# Substitutions in a minibinder against the general stress protein CsbD

The starting design was a helical minibinder of 93 residues, modelled with its second helix lying across two loop segments of its target, the general stress protein CsbD from Bacteroidota.

Target: MGSTLNLKAPWEKVKELLKENDHTLTDDDLRYTPGQEDELLGRLQEKMKKDKQAVKEYIESISSNSAKAS

Starting binder: SDLKREILERFDKATSEFIEEEMEALKKASPEEREELIQDIINFMEARMEDFLAWVKEVVKSPEERRRIQEELREIMKERIRRKVEEILRRLN

Structure prediction before any mutation:
């Protein structure tokens, strides 16, 4: 079961950026601890109407931006 | 106690799995690529450490107990990160 989210920044930072980019996302939508990636992606897949891979890539893009000063 | 044990188990599992996923690339990498990959692995592990410490903040209500647990876990996880980096280097040499 390799990692399904390749996050190189803490989730709290990624979560805040996600909410700023999409104000419809709530803290409940974005709850997560390491190991609960499938649950997170499933909730966001339904809410954002994107497949899980697209959601995963979006989140990882946000994570890469928060991990470095672009 | 159960919280600390569970966190450390999940931390070790997640970091070990990531390291194993990266090991073939590490073995094939040039010295410069290897250094970059190792830093990426360190960043991943440090981020996971912060994620678990944030979870303690959500679950433990007492500020004093929360701080004490976080302090202990951070120290343990940092040492485990160091040991895992040393083991990576041993496996590559």
């Amino acid at each position: 079961m390799g990692s399904t989210l390749n996050l190189k920044a803490p989730w709290e930072k990624v979560k805040e950026l996600l909410k700023e980019n999409d104000h419809t996302l709530t803290d409940d939508d974005l709850r997560y601890t390491p190991g609960q990636e499938d649950e997170l992606l499933g909730r966001l897949q339904e809410k954002m109407k994107k497949d899980k891979q697209a959601v995963k890539e979006y989140i990882e893009s946000i994570s890469s931006n928060s991990a470095k000063a672009s | 106690s159960d919280l600390k044990r569970e966190i450390l188990e999940r931390f070790d599992k997640a970091t070990s799995e990531f390291i194993e996923e990266e090991m073939e690339a590490l073995k094939k990498a040039s010295p410069e690529e290897r250094e970059e990959l190792i830093q990426d692995i360190i960043n991943f592990m440090e981020a996971r450490m912060e994620d678990f410490l944030a979870w303690v903040k959500e679950v433990v209500k007492s500020p004093e107990e929360r701080r004490r647990i976080q302090e202990e876990l951070r120290e343990i996880m940092k040492e485990r990160i160091r040991r895992k980096v040393e083991e990576i280097l041993r496996r590559l040499n």

Along helix 2, binder Asp40, Ala47, Arg48, Glu50 and Asp51 followed the target from Leu7 to Trp11, while Phe52 and Trp55 met target Pro34 and Thr33. From helix 1, Arg10 reached target Pro34 and Phe18 target Asn6. All structures and outcomes here are model predictions, untested by experiment. Each variant was built on, and compared with, the best design so far, called the template. Substitutions always refer to the binder.

## Glu17→Asp/Ala47→Thr/Arg48→Lys/Asp51→Asn

Glu17 had no steady contact, but Ala47 rested against target Lys8, Ala9 and Pro10, Arg48 hydrogen-bonded to the target's Leu7 backbone, and Asp51 to its Trp11 backbone. With these four substitutions, predicted binding was reduced. The variant could not be placed reliably, and no single change could be blamed.

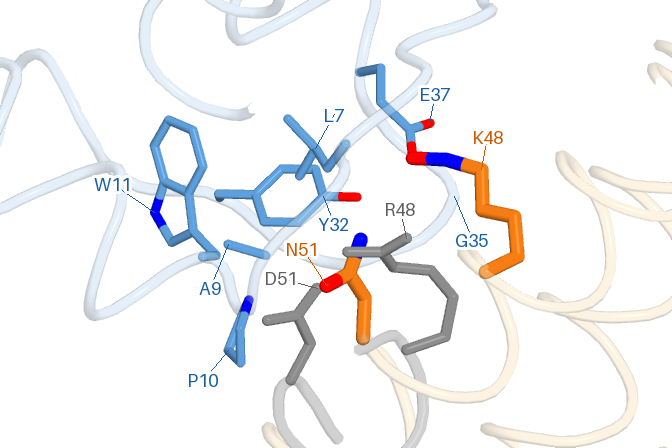
Asp51→Asn and Arg48→Lys near target Leu7, Pro10 and Trp11, with old side chains in gray, new ones in orange and target residues in blue. In every panel, a dashed line is a polar contact in that particular model; the discussion ignores those that don't recur across predictions.

## Arg10→Ile/Arg48→Gln

These arginines donated hydrogen bonds to the target backbone, at Pro34 and Leu7 respectively. The variant was predicted to bind about as well as the template, which was kept. Its placement was uncertain, but the result suggested that neither arginine was indispensable.

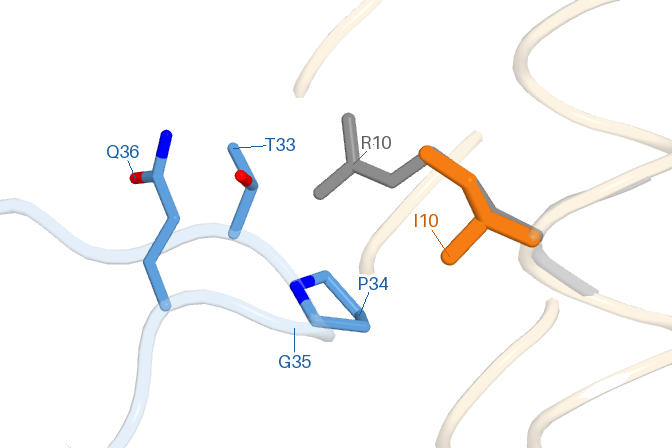
Arg10→Ile, overlaid on the template's pose, near target Thr33, Pro34 and Gly35.

## Asp40→Met

Asp40 lay against target Lys8 and formed a salt bridge with it. Computed binding deteriorated after this substitution. No dependable pose emerged, but methionine has no charge to offer a lysine, which probably explained the loss.

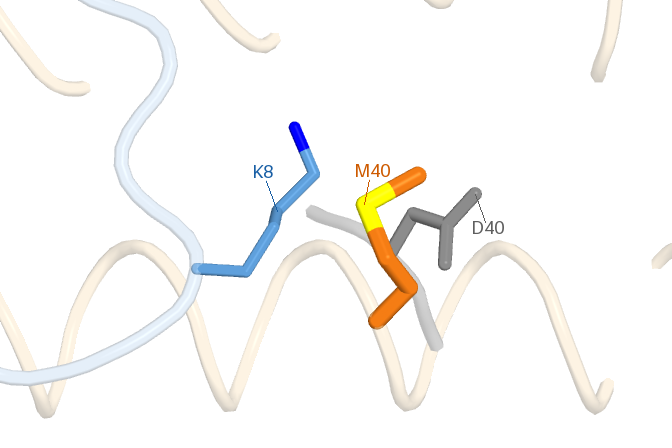
Asp40→Met beside target Lys8.

## Glu21→Leu/Asp40→Pro

Glu21, in helix 1, had no regular partner, while Asp40 paired with target Lys8. With both replaced, binding was expected to weaken. The pose was unresolved. Proline removes the charge and could also distort helix 2, though a contribution from Leu21 could not be excluded.

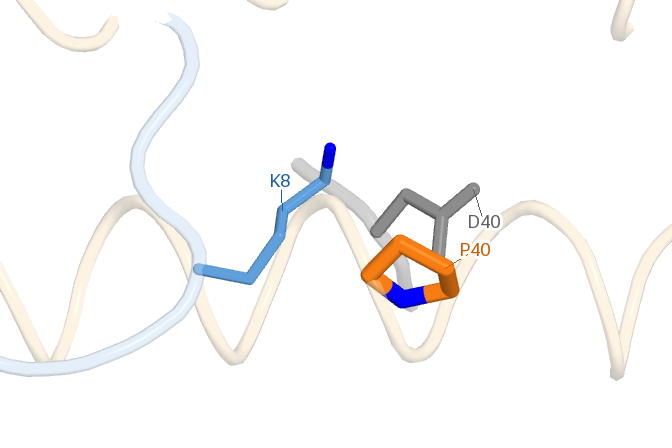
Asp40→Pro beside target Lys8.

## Ala47→Ser

The methyl group of Ala47 sat against target Lys8, Ala9 and Pro10. The serine variant was no different from the template in predicted binding and was not adopted. Ser47 kept the contacts with Ala9 and Pro10 but lost Lys8. Apparently another small side chain fitted, although its hydroxyl added nothing.

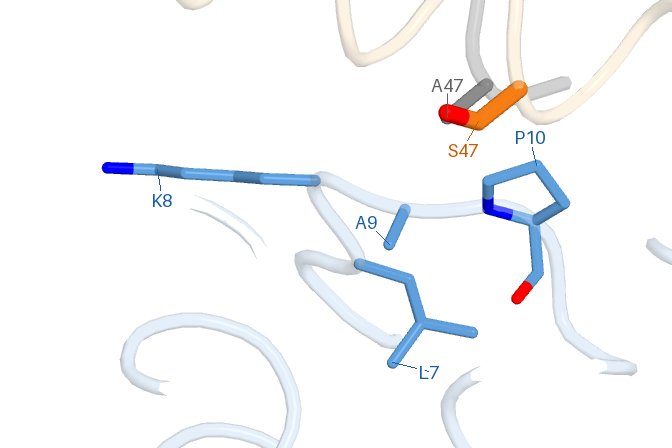
Ala47→Ser against target Leu7, Lys8, Ala9 and Pro10.

## Glu50→Met/Asp51→Glu

Both acids touched target Pro10, and Asp51 also lay against target Trp11 and bonded to its backbone. Modelled binding fell after the double substitution, and the binder's position became uncertain. Glutamate keeps the charge but carries it a carbon farther out, perhaps too far for that bond. Met50 may also have mattered.

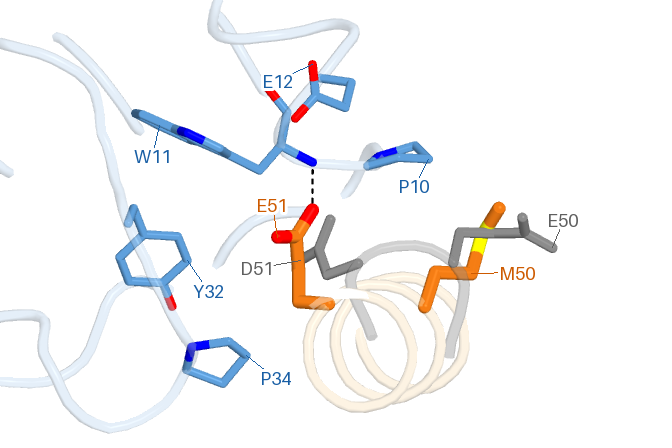
Asp51→Glu and Glu50→Met near target Pro10, Trp11 and Pro34.

## Phe18→Leu

Phe18 leaned on target Asn6. With leucine there, predicted binding was maintained, and the template stayed as it was. Leu18 only grazed Asn6, so the ring's contact with this polar residue was presumably worth little.

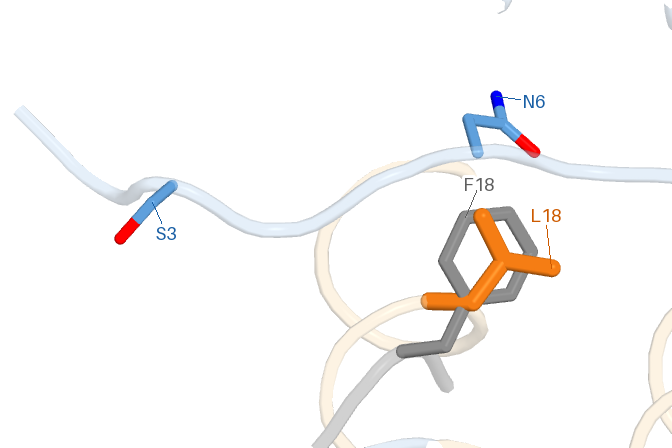
Phe18→Leu near target Ser3 and Asn6.

## Arg10→Phe/Glu21→Tyr

Arg10 bonded to the backbone of target Pro34, whereas Glu21 made no lasting contact. This variant was predicted to be a weaker binder than the template and had no trustworthy pose. Isoleucine had been tolerated at position 10, so the lost hydrogen bond seemed an insufficient explanation. The bulk of either new ring may have interfered.

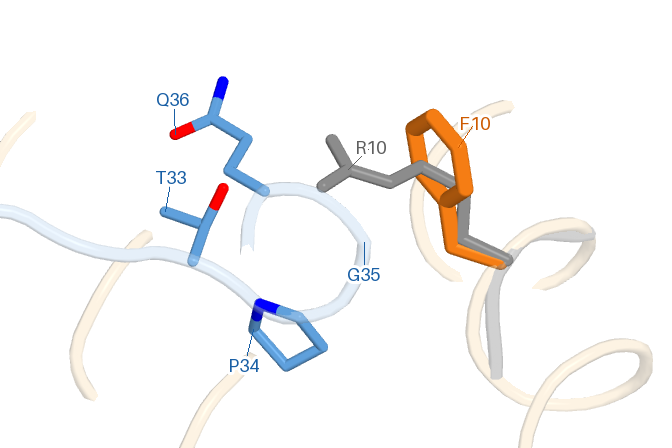
Arg10→Phe, overlaid on the template's pose, near target Thr33, Pro34 and Gly35.

## Glu21→Val/Asp51→Asn

Here the change at Glu21, which lacked a stable partner, accompanied one at Asp51, which met target Pro10 and Trp11. Computed binding declined, with no clear placement. Asparagine has nearly the shape of aspartate but accepts a backbone hydrogen bond less strongly, a plausible cause that could not be separated from Val21.

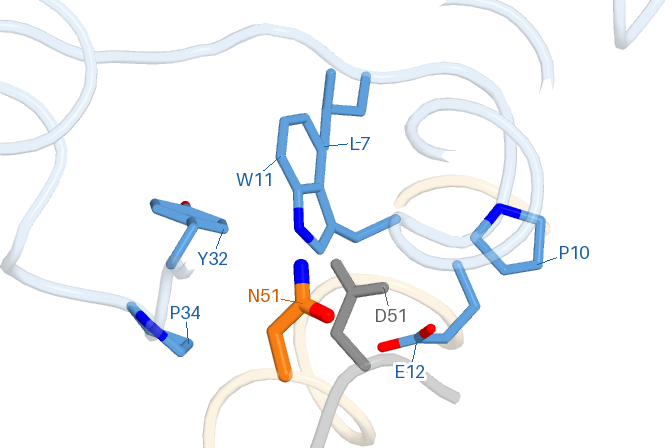
Glu21→Val/Asp51→Asn at position 51, near target Pro10, Trp11 and Pro34.

## Phe44→Tyr/Asp51→Asn

Phe44 brushed target Leu5, Asn6 and Leu7, while Asp51 held the target's Trp11 backbone. With both substitutions applied, binding was expected to drop. Again the pose was doubtful. Asn51 had now accompanied different partners in weaker variants, which pointed to a need for the carboxylate without proving it.

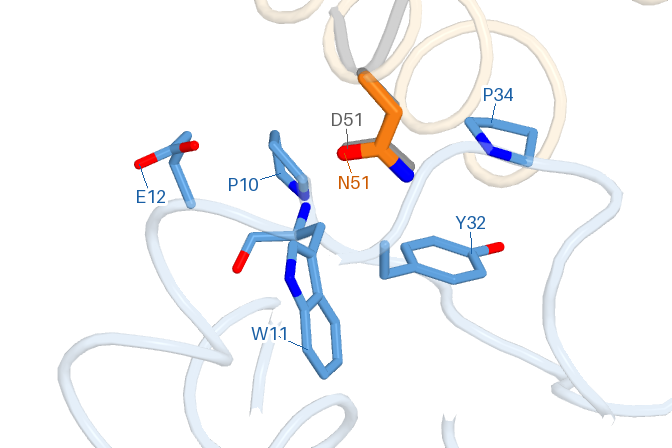
Asp51→Asn, overlaid on the template's pose, near target Pro10, Trp11 and Pro34.

## Phe18→Gln/Phe52→Trp

Phe18 contacted target Asn6, and Phe52 covered target Pro34. The variant was a stronger predicted binder and became the template. Gln18 lightly touched target Ser3 and Asn6, and Trp52 remained on Pro34. A broad indole suits a proline ring, and an amide suits polar neighbours, so either could have helped.

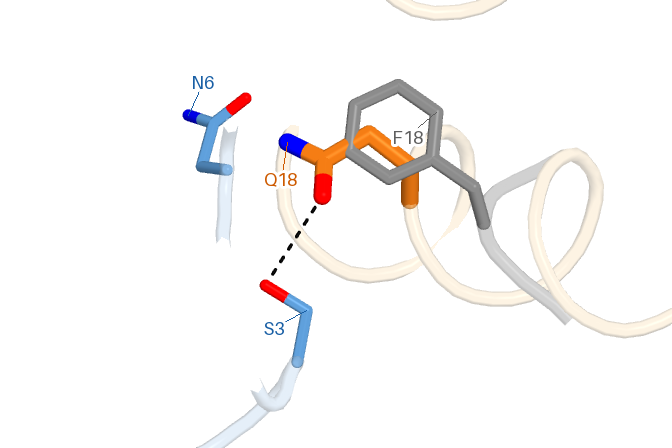
Phe18→Gln near target Ser3 and Asn6.

## Ala14→Arg/Lys27→Arg

Neither of these helix 1 residues had engaged the target consistently. Modelled binding improved after the substitutions, and both were carried forward. Arg14 lay along target Thr4 and hydrogen-bonded to the backbone of target Leu5, while Arg27 found no steady partner. The likelier contributor was Arg14, long enough to reach loop backbone that alanine could not, although it was never tried alone.

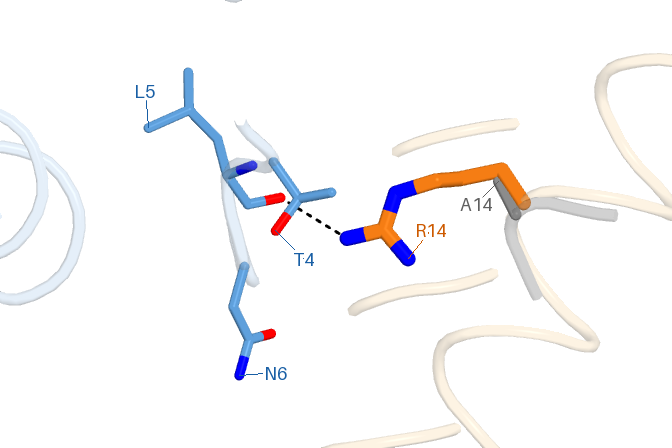
Ala14→Arg near target Thr4, Leu5 and Asn6.

## Thr15→Val/Asn43→Gln/Trp55→Tyr/Met77→Ile

Thr15 and Met77, the latter in helix 3, had no steady contacts. Asn43 just reached target Lys8, and Trp55 lay on target Thr33 and Pro34. With all four replaced, predicted binding was enhanced, giving a new template.

The longer Gln43 settled against Lys8, Tyr55 kept only Thr33, and Val15 and Ile77 still had no regular partners. Elsewhere, Arg14 traded target Thr4 for a salt bridge with target Glu37, Arg48 gained contact with Pro34, and Asp51 with target Trp11. Closer packing on Lys8 may have helped, but the credit could not be divided.

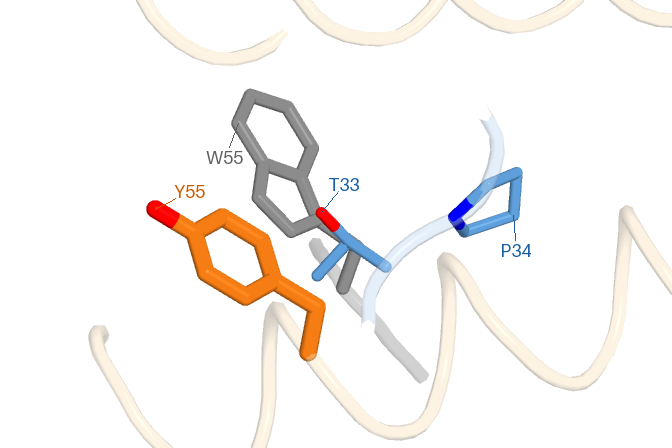
Trp55→Tyr near target Thr33 and Pro34.

## Glu22→Lys/Asp40→Gln/Arg48→Glu/Tyr55→Arg

In this template Glu22 skimmed target Asn6, Asp40 rested on target Lys8, and Tyr55 on target Thr33. Arg48 bonded to the target backbone at Leu7 and Ala9 and touched Pro34. The variant was predicted to be a far weaker binder and could not be positioned reliably. Plausible causes included losing the acid beside Lys8, losing the ring on Thr33, and putting a carboxylate near backbone carbonyls.

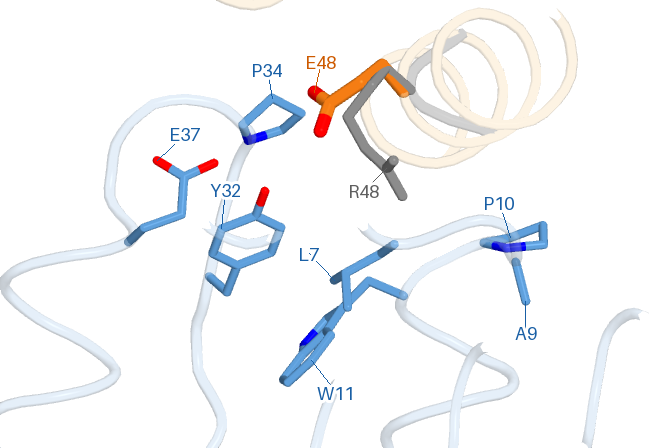
Arg48→Glu, overlaid on the template's pose, near target Leu7, Ala9, Pro34 and Glu37.

## Asp40→Gln/Gln43→Asp/Asp51→Met/Trp52→Val

Asp40 and Gln43 flanked target Lys8, Asp51 bonded to the target's Trp11 backbone, and Trp52 covered target Thr33 and Pro34. Computed binding deteriorated sharply, leaving no credible pose. Methionine is a poor substitute for a carboxylate acceptor, and valine offers much less surface than tryptophan, so both loop segments may have been released. Moving the acid to position 43 was evidently no rescue.

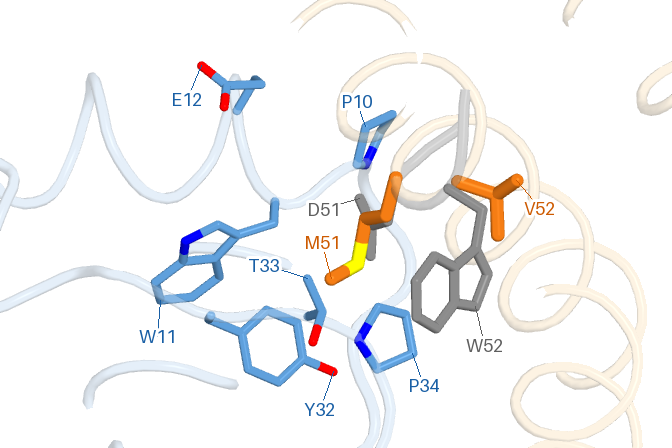
Asp51→Met and Trp52→Val, overlaid on the template's pose, near target Pro10, Trp11, Thr33 and Pro34.

## Arg48→Asn

Arg48 lay against target Leu7 and Pro34, with hydrogen bonds to the target backbone at Leu7 and Ala9. With asparagine in its place, predicted binding increased, and the substitution was kept.

Asn48 made only glancing contact with Pro34. Arg14 returned to target Thr4 and gave up its salt bridge with Glu37, while Asp51 gained target Pro10 as Ala47 lost it. Binder Glu58 also no longer sat close to the like-charged target Glu12. The contacts at position 48 did not explain the gain. Perhaps the shorter, neutral side chain let the helix settle more comfortably.

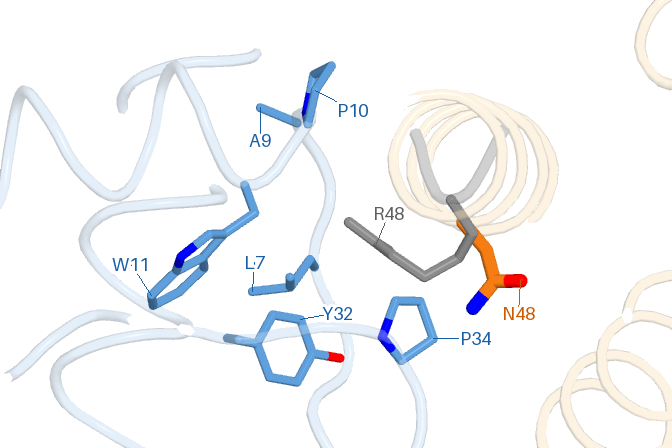
Arg48→Asn near target Leu7, Ala9 and Pro34.

## The resulting design

The Arg48→Asn variant was the best overall, predicted to bind far better than the start and with a confidently modelled interface. It also carried Ala14→Arg, Thr15→Val, Phe18→Gln, Lys27→Arg, Asn43→Gln, Phe52→Trp, Trp55→Tyr and Met77→Ile.

Final binder: SDLKREILERFDKRVSEQIEEEMEALRKASPEEREELIQDIIQFMEANMEDWLAYVKEVVKSPEERRRIQEELREIIKERIRRKVEEILRRLN

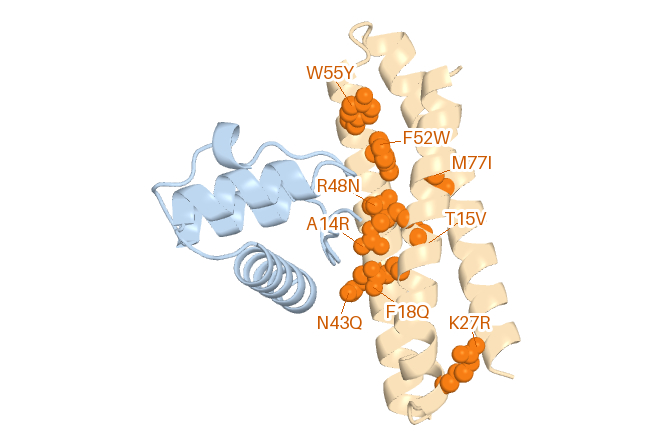
The whole final complex, with the target in pale blue, the binder in pale orange and side chains that differ from the start as orange spheres.

## What the target wants from a binder

The predictions favored a helix spanning both target loop segments. Around target Lys8, they favored an acid at binder position 40, with Gln43 and Phe44 packed alongside. Target Ala9 and Pro10 were met by a small residue at 47 and by Glu50. Aspartate at 51 bonded to the target's Trp11 backbone, and every variant replacing it was predicted to bind less well, though always with other changes present.

Over target Thr33 and Pro34, the models favored aromatic rings, Trp52 and Tyr55. Position 48 did best with a short, neutral amide. From helix 1, Arg14 and Arg10 supplied hydrogen bonds to the target backbone at Leu5 and Pro34, although Arg10 appeared replaceable and position 18 needed no ring.

The predictions argued against removing the acid at 40 or altering Asp51. More tentatively, since these changes came only in combination, they argued against an acid at 48, losing the rings at 52 and 55, and hydrophobic residues at 21.